Student: The target is a bacterial methylated-DNA--protein-cysteine methyltransferase: MENFKYSYLQSPIGKLLLVRSRKGLKHIVFERNILRFFHETNSKQDCNELIEDNTALELIKQQLEEYFCEKRYRFKIQLDISVPPFYLKVMQEVLTIPYGKVRSYKEIADRINNPKAFRAVGSANANNTIPIIIPCHRVICHSGALGGYGGGLKIKKYLLKNEGVI

The starting binder is a nanobody, numbered sequentially: EVQLVESGGGVVQPGGSLRLSCAASGFLLYRYFNYWYRQAAGIERELIAAILRNGDTAYVDSVKGRFTISRDNSENTMYLQMNSLRAEDTGLYYCATILRRSSKTKEYYWGQGTLVTVSS

Predicted complex (target, then binder):
């Protein structure tokens, strides 16, 4: 059974928990969700053990620091995405949204050839395991309203402002 | 025999402080994640804080900045320092640990709880 590595990053949006596997970055967890994340991981009968390792996550932390300082606009990080197939389709399309740009939930649904599924796109975004890098904050309502966000609307607004969208 | 015993609860005014203790026997706290939960009347027991094997801590938003979990490994005791107490903090406070009983089985162990009442 693989032991996952974790480290923390202090950021303008709070403390972030970063978790990686041998394959790549597996989770970014917003501060408000860290307790629940550890509890769920620890309570599972056959879960992988989490081991603190600041070195294993150093390059990922460096790229995120550069992003928050507005010196990085694209990430070069291997990702380990373990989500249901529909969510994976959504996340792959969300990954194509460039820095400083947005797309609507409806547009994402159209791009995955399921134009009536825009609410399900919202659910997939709410379950994004690697936010910021998979930029679900860049998905908004067709009306221009922000919609929801797994880390709360304060963080979504911060990220969009950081990118010059708002 | 595995046992967790909470103490330190009491009646306190809003803005006050209490320090809860959770003494463990039959196992070493530092080998596991340790938790504090609370339960207000008519509400499900809710997780409020954790301390990990390496000493890292995490909190729910409603207590963050006001409550501090800590552990004294030599006393095999964990603590919850509660500051700036509010009426909504009233409830029964439990410590808990999840122990591995076998390669496939984990079980919760709980204390009996200690009552905290914050009244104006």
């Amino acid at each position: 059974m693989e032991n996952f590595k974790y480290s923390y990053l202090q950021s303008p949006i709070g403390k972030l928990l970063l978790v990686r596997s041998r394959k790549g970055l597996k989770h970014i967890v917003f501060e408000r969700n860290i307790l629940r994340f550890f509890h769920e991981t620890n309570s599972k009968q056959d879960c992988n053990e989490l081991i603190e390792d600041n070195t294993a996550l150093e390059l990922i932390k460096q790229q995120l620091e550069e992003y928050f300082c507005e010196k990085r606009y694209r990430f070069k990080i291997q990702l380990d995405i373990s989500v249901p197939p529909f969510y994976l389709k959504v996340m792959q399309e969300v990954l194509t949204i460039p820095y400083g740009k947005v797309r609507s939930y409806k547009e994402i649904a159209d791009r995955i050839n399921n134009p009536k599924a825009f609410r399900a796109v919202g659910s997939a975004n709410a379950n994004n395991t690697i936010p910021i890098i998979i930029p679900c904050h860049r998905v908004i309502c067709h009306s221009g309203a922000l919609g929801g966000y797994g880390g709360g609307l304060k963080i979504k607004k911060y990220l969009l402002k950081n990118e010059g969208v708002i | 025999e595995v046992q967790l015993v909470e103490s330190g609860g009491g009646v306190v005014q809003p803005g006050g402080s209490l320090r809860l203790s959770c003494a463990a026997s039959g196992f070493l706290l530092y080998r596991y994640f340790n938790y504090w939960y609370r339960q207000a009347a008519g509400i499900e027991r809710e997780l409020i804080a954790a301390i990990l094997r390496n000493g890292d801590t995490a909190y729910v938003d409603s207590v963050k900045g006001r409550f501090t979990i800590s552990r004294d490994n030599s006393e095999n005791t964990m603590y919850l320092q509660m500051n700036s107490l509010r009426a909504e903090d009233t409830g029964l406070y439990y410590c808990a640990t999840i122990l591995r009983r076998s390669s496939k089985t984990k079980e919760y162990y709980w204390g009996q709880g200690t009552l905290v009442t914050v009244s104006s």

Tutor: All structures and binding outcomes here are computed predictions, not measurements.

Student: The first variant combines Asp56Gly and Tyr108Phe. Binder Asp56 hydrogen-bonds to target Tyr6 and Tyr8, near Glu52; binder Tyr108 packs against and hydrogen-bonds to target His39. Tell me plainly whether the pair helps or harms binding.

Tutor: Harms, by prediction, so the start remains our template, the best design so far. No reliable pose emerges. Both mutations remove hydrogen-bonding groups, so either could be responsible.

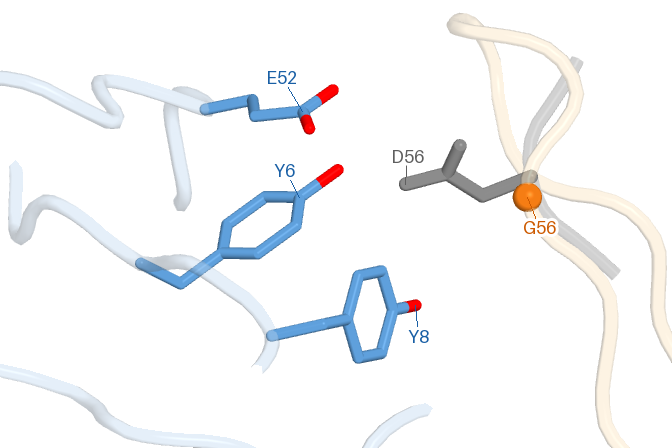
Asp56Gly, with the old side chain gray, the new one orange, and target Tyr6, Tyr8 and Glu52 blue. These views use one predicted model apiece and draw its polar contacts as dashes; the discussion ignores those that don't recur across predictions.

Student: Binder Phe33 rests against target Phe38 and Asn42, while binder Tyr59 grazes target Leu35. Is the effect of Phe33Val with Tyr59Phe on affinity positive, negative, or null?

Tutor: Negative in the model, with no dependable pose. Valine may be too short to replace the ring, but its effect isn't isolated.

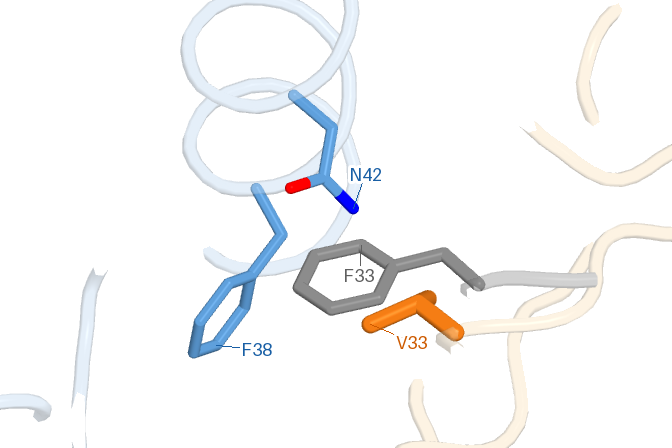
Phe33Val beside target Phe38 and Asn42.

Student: Would Phe33Tyr, at that same contact with target Phe38 and Asn42, hurt how the binder sticks?

Tutor: No, it is predicted to help greatly, and this becomes the template. Tyrosine packs against the same two helix residues, so the contacts don't explain the large gain.

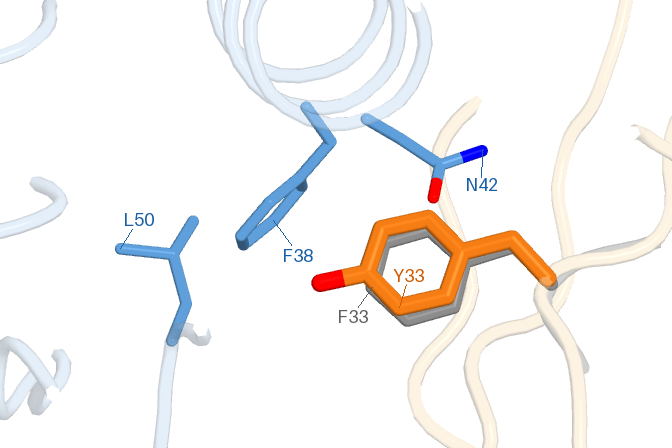
Phe33Tyr with target Phe38, Asn42 and Leu50.

Student: Binder Leu52 touches target Phe38, and binder Tyr108 hydrogen-bonds to target His39. Claim: a variant with Leu52Ile and Tyr108Gln binds about as well as the template. True or false?

Tutor: False; it is predicted to bind better, and both mutations carry forward. Each position keeps its contact, and binder Ala58 now also meets target Phe38. Packing there may be snugger, though neither mutation can take sole credit.

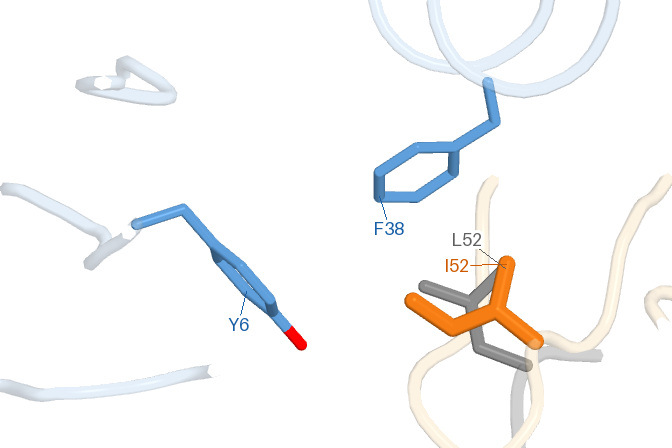
Leu52Ile near target Tyr6 and Phe38.

Student: Binder Tyr35 lies against target His39 and hydrogen-bonds to Asn42; binder Asp56 bonds to target Tyr6 and Tyr8. With Tyr35His and Asp56Ile, does the variant bind less or more avidly than the template?

Tutor: Far less avidly, the model says, and it cannot place the binder confidently. Plausibly histidine lacks tyrosine's reach, while isoleucine's side chain cannot hydrogen-bond.

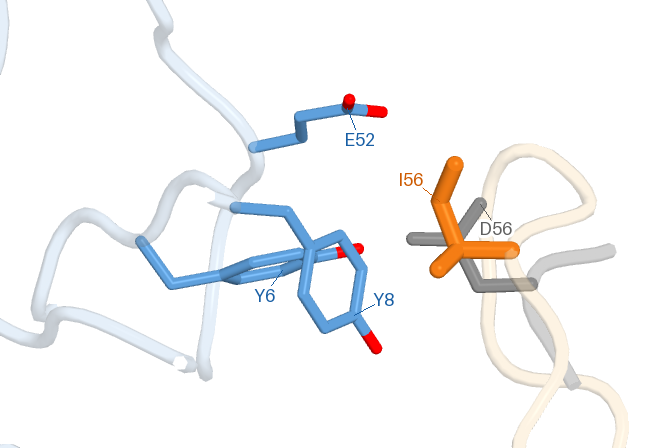
Asp56Ile with target Tyr6, Tyr8 and Glu52.

Student: In the binder's CDR3 loop, Thr105 hydrogen-bonds through its backbone to target Gln45. Does Thr105Arg help or harm binding?

Tutor: Neither, really, in the prediction, so the template stays. Arginine keeps that bond, presumably because it needs no particular side chain.

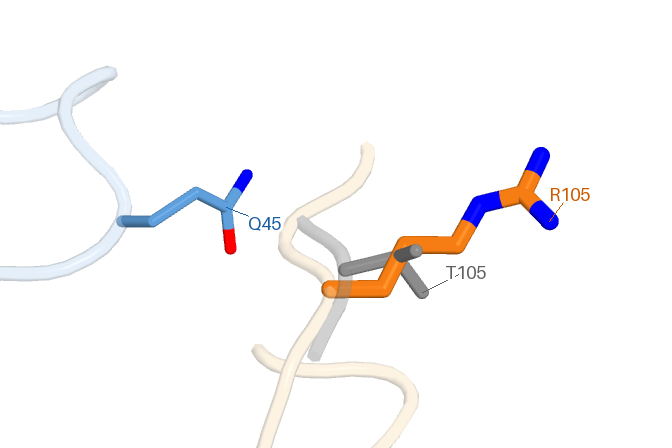
Thr105Arg beside target Gln45.

Student: Binder Arg53 forms a salt bridge with target Glu49. Is the effect of Arg53Pro positive, negative, or null?

Tutor: Negative for predicted affinity. Proline makes no lasting target contact. Losing the charge pair probably matters, and proline may also constrain the CDR2 loop.

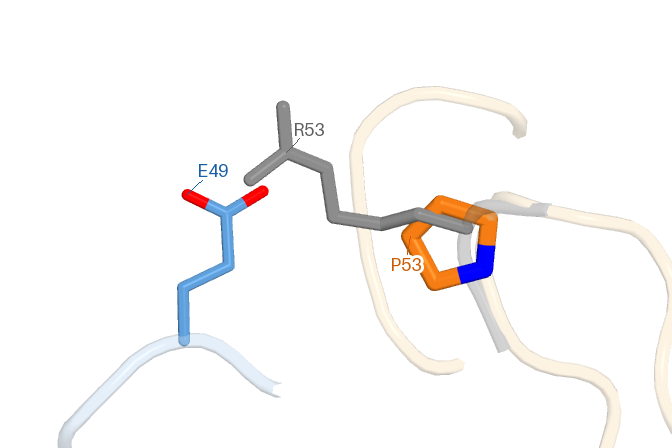
Arg53Pro beside target Glu49.

Student: Would Tyr35Thr, replacing the ring that meets target His39 and Asn42, hurt binding?

Tutor: Yes, it's predicted to hurt. Threonine has no stable contact. Binder Tyr33 picks up target His39, but binder Tyr37 and Gln108 lose their hydrogen bonds to it, and binder Arg100 loses its bond to target Gln45. The large ring seems to support its neighbours' contacts too.

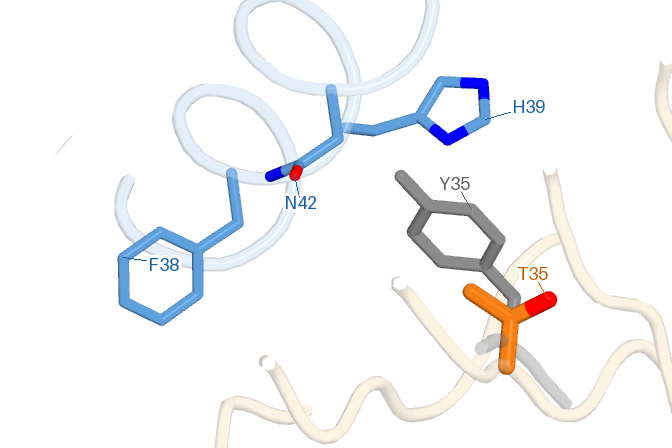
Tyr35Thr with target Phe38, His39 and Asn42.

Student: Binder Asn54 hydrogen-bonds to target Tyr6 and Glu52; binder Asp56 bonds to both target tyrosines, close to Glu52's like charge. Claim: Asn54Gly with Asp56Asn leaves binding about equal. True or false?

Tutor: False; modelled binding is worse. Gly54 loses steady contact, while Asn56 bonds to target Tyr6 and Glu52 and only packs against Tyr8. Relieving the charge repulsion apparently doesn't repay the lost bonds.

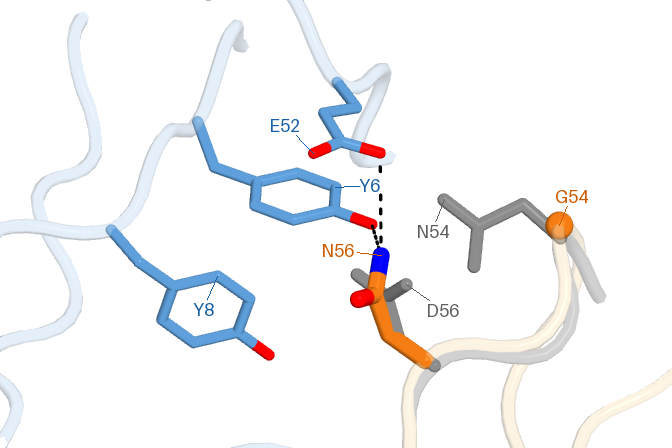
Asp56Asn and Asn54Gly with target Tyr6, Tyr8 and Glu52.

Student: Binder Ser102 has no consistent target contact, and Thr105 has its backbone bond to target Gln45. Does a variant with Ser102Gly and Thr105Arg bind less or more avidly?

Tutor: More avidly, as computed, and it becomes the template. Arg105 now packs against target Gln45, while Gly102 has no regular partner. Since Thr105Arg alone changes little, glycine probably contributes, perhaps by letting the loop bend differently.

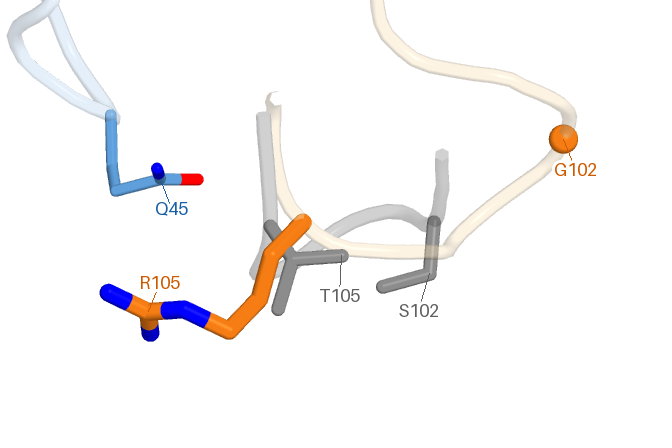
Thr105Arg and Ser102Gly with target Gln45.

Student: Asp56Met replaces the carboxylate bonded to target Tyr6 and Tyr8. Plainly, does it help or harm?

Tutor: It harms predicted binding severely. Methionine lies against target Tyr6, Tyr8 and Phe38, and binder Ile52 and Ile98 gain contacts, but the bonds from position 56 vanish. Extra packing seems a poor substitute for pairing with the tyrosine hydroxyls.

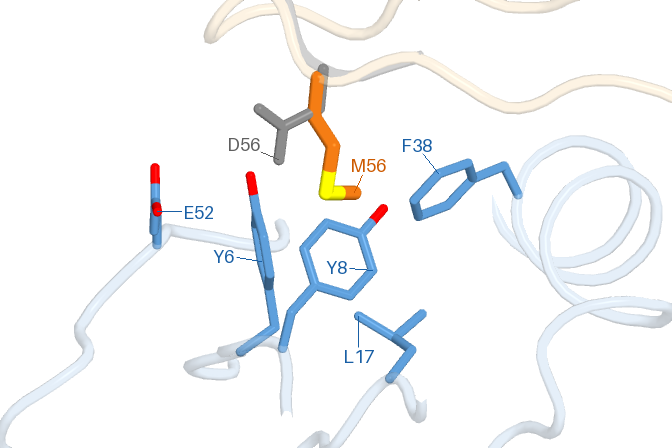
Asp56Met among target Tyr6, Tyr8, Leu17, Phe38 and Glu52.

Student: Binder Tyr35 engages target His39 and Asn42, while binder Thr57 just brushes target Lys15. Is the effect of Tyr35Ile with Thr57Arg positive, negative, or null?

Tutor: Strongly negative in the prediction. Ile35 hardly reaches target His39, and Arg57 finds no steady partner. Binder Tyr33 takes up His39, but binder Tyr37 and Ile98 lose it, and Arg105 leaves target Gln45. Losing the ring is a likely cause, though arginine near a lysine could contribute.

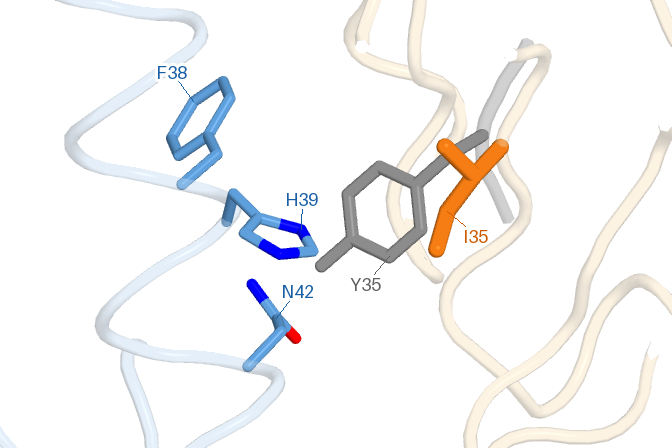
Tyr35Ile with target Phe38, His39 and Asn42.

Student: Binder Arg100 hydrogen-bonds to the backbone of target Gln45. Would Arg100His hurt together with Tyr35Leu, again opposite target His39 and Asn42?

Tutor: Yes, it's expected to hurt badly. There is no trustworthy pose to inspect. Leucine cannot supply tyrosine's hydrogen bond, but either mutation could be to blame.

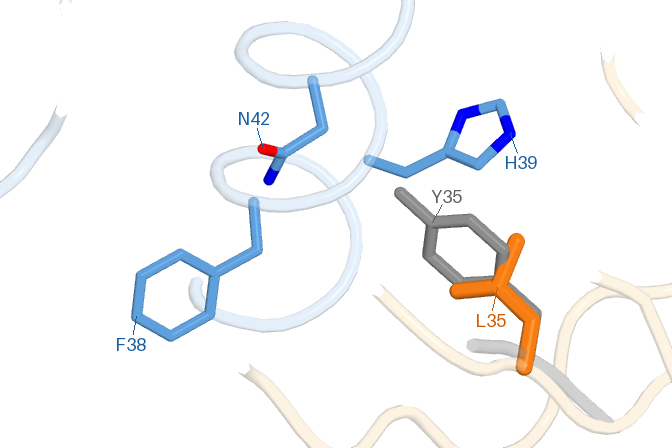
Tyr35Leu with target Phe38, His39 and Asn42.

Student: Asn54Asp and Asp56Tyr change the binder's hydrogen-bonding partners for target Tyr6, Tyr8 and Glu52. Claim: variant and template bind about equally. True or false?

Tutor: False; predicted binding is far worse. Asp54 bonds to both tyrosines but sits near negative Glu52. Tyr56 presses against target Tyr8, Lys15, Ile34 and Phe38, while binder Ala58 and Ile98 lose some packing. The bulky ring may push the surfaces apart.

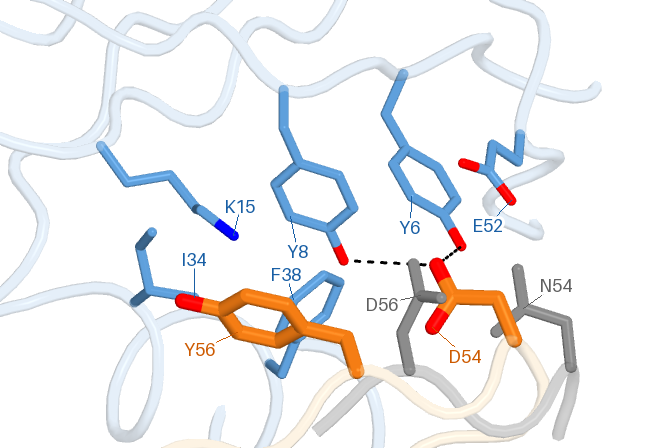
Asp56Tyr and Asn54Asp among target Tyr6, Tyr8, Lys15, Ile34, Phe38 and Glu52.

Student: With Asp56Tyr alone, facing target Tyr6 and Tyr8, is binding less or more avid?

Tutor: Far less avid in the model. Tyr56 touches target Tyr8 without either hydrogen bond, and binder Ala58 loses target Phe38. This mutation suffices for a large loss, suggesting the site needs a compact hydrogen-bond acceptor.

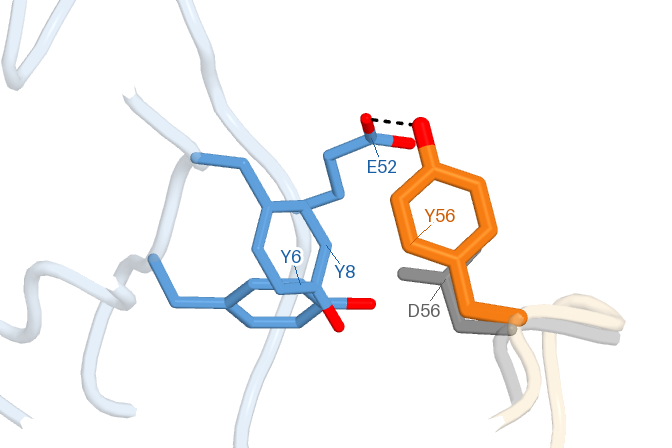
Asp56Tyr with target Tyr6, Tyr8 and Glu52.

Student: Binder Thr57 only skims target Lys15. Tell me whether Thr57Ile helps or harms.

Tutor: Harms, according to the prediction. Isoleucine skims Lys15 too, so the contacts offer no explanation.

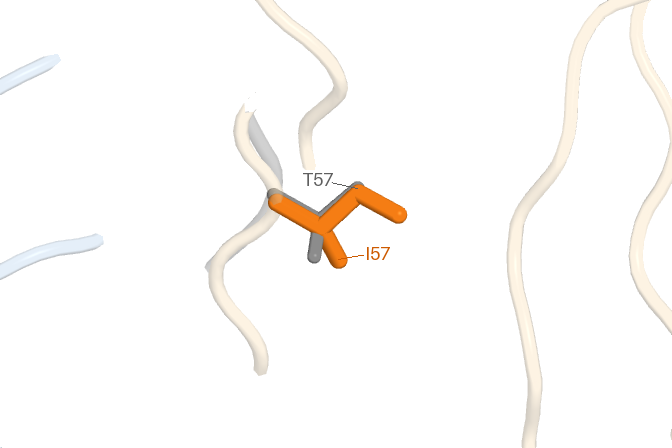
Thr57Ile, with no target residue close enough to draw.

Student: Which design is best overall?

Tutor: The template carrying Phe33Tyr, Leu52Ile, Ser102Gly, Thr105Arg and Tyr108Gln. It has a confidently modelled interface and is predicted to bind far better than the start: EVQLVESGGGVVQPGGSLRLSCAASGFLLYRYYNYWYRQAAGIERELIAAIIRNGDTAYVDSVKGRFTISRDNSENTMYLQMNSLRAEDTGLYYCATILRRGSKRKEQYWGQGTLVTVSS

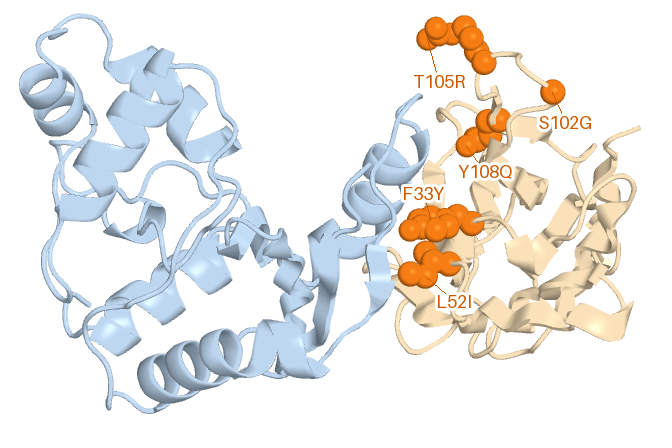
The final complex, with the target pale blue, the binder pale orange, and side chains that differ from the start as orange spheres.

Student: What does this target want from a binder?

Tutor: Against the target's helical Phe38, His39 and Asn42, the predictions favor tyrosines at binder positions 33 and 35. Around them, binder Tyr37 and Gln108 hydrogen-bond to His39, while Leu47, Ile52, Ala58 and Ile98 supply nonpolar packing.

At the target's strand residues Tyr6, Tyr8 and Glu52, they favor the binder's short, polar Asn54 and Asp56, despite the nearby like charge. Binder Arg53 and Lys64 offer positive charges to target Glu49 and Glu31. Along the target loop around Gln45, they favor a CDR3 with Arg100, Lys106 and the pairing of Gly102 with Arg105.

They argue against smaller side chains at binder position 35, proline at 53, isoleucine at 57, and especially trading Asp56's hydrogen bonds for hydrophobic bulk.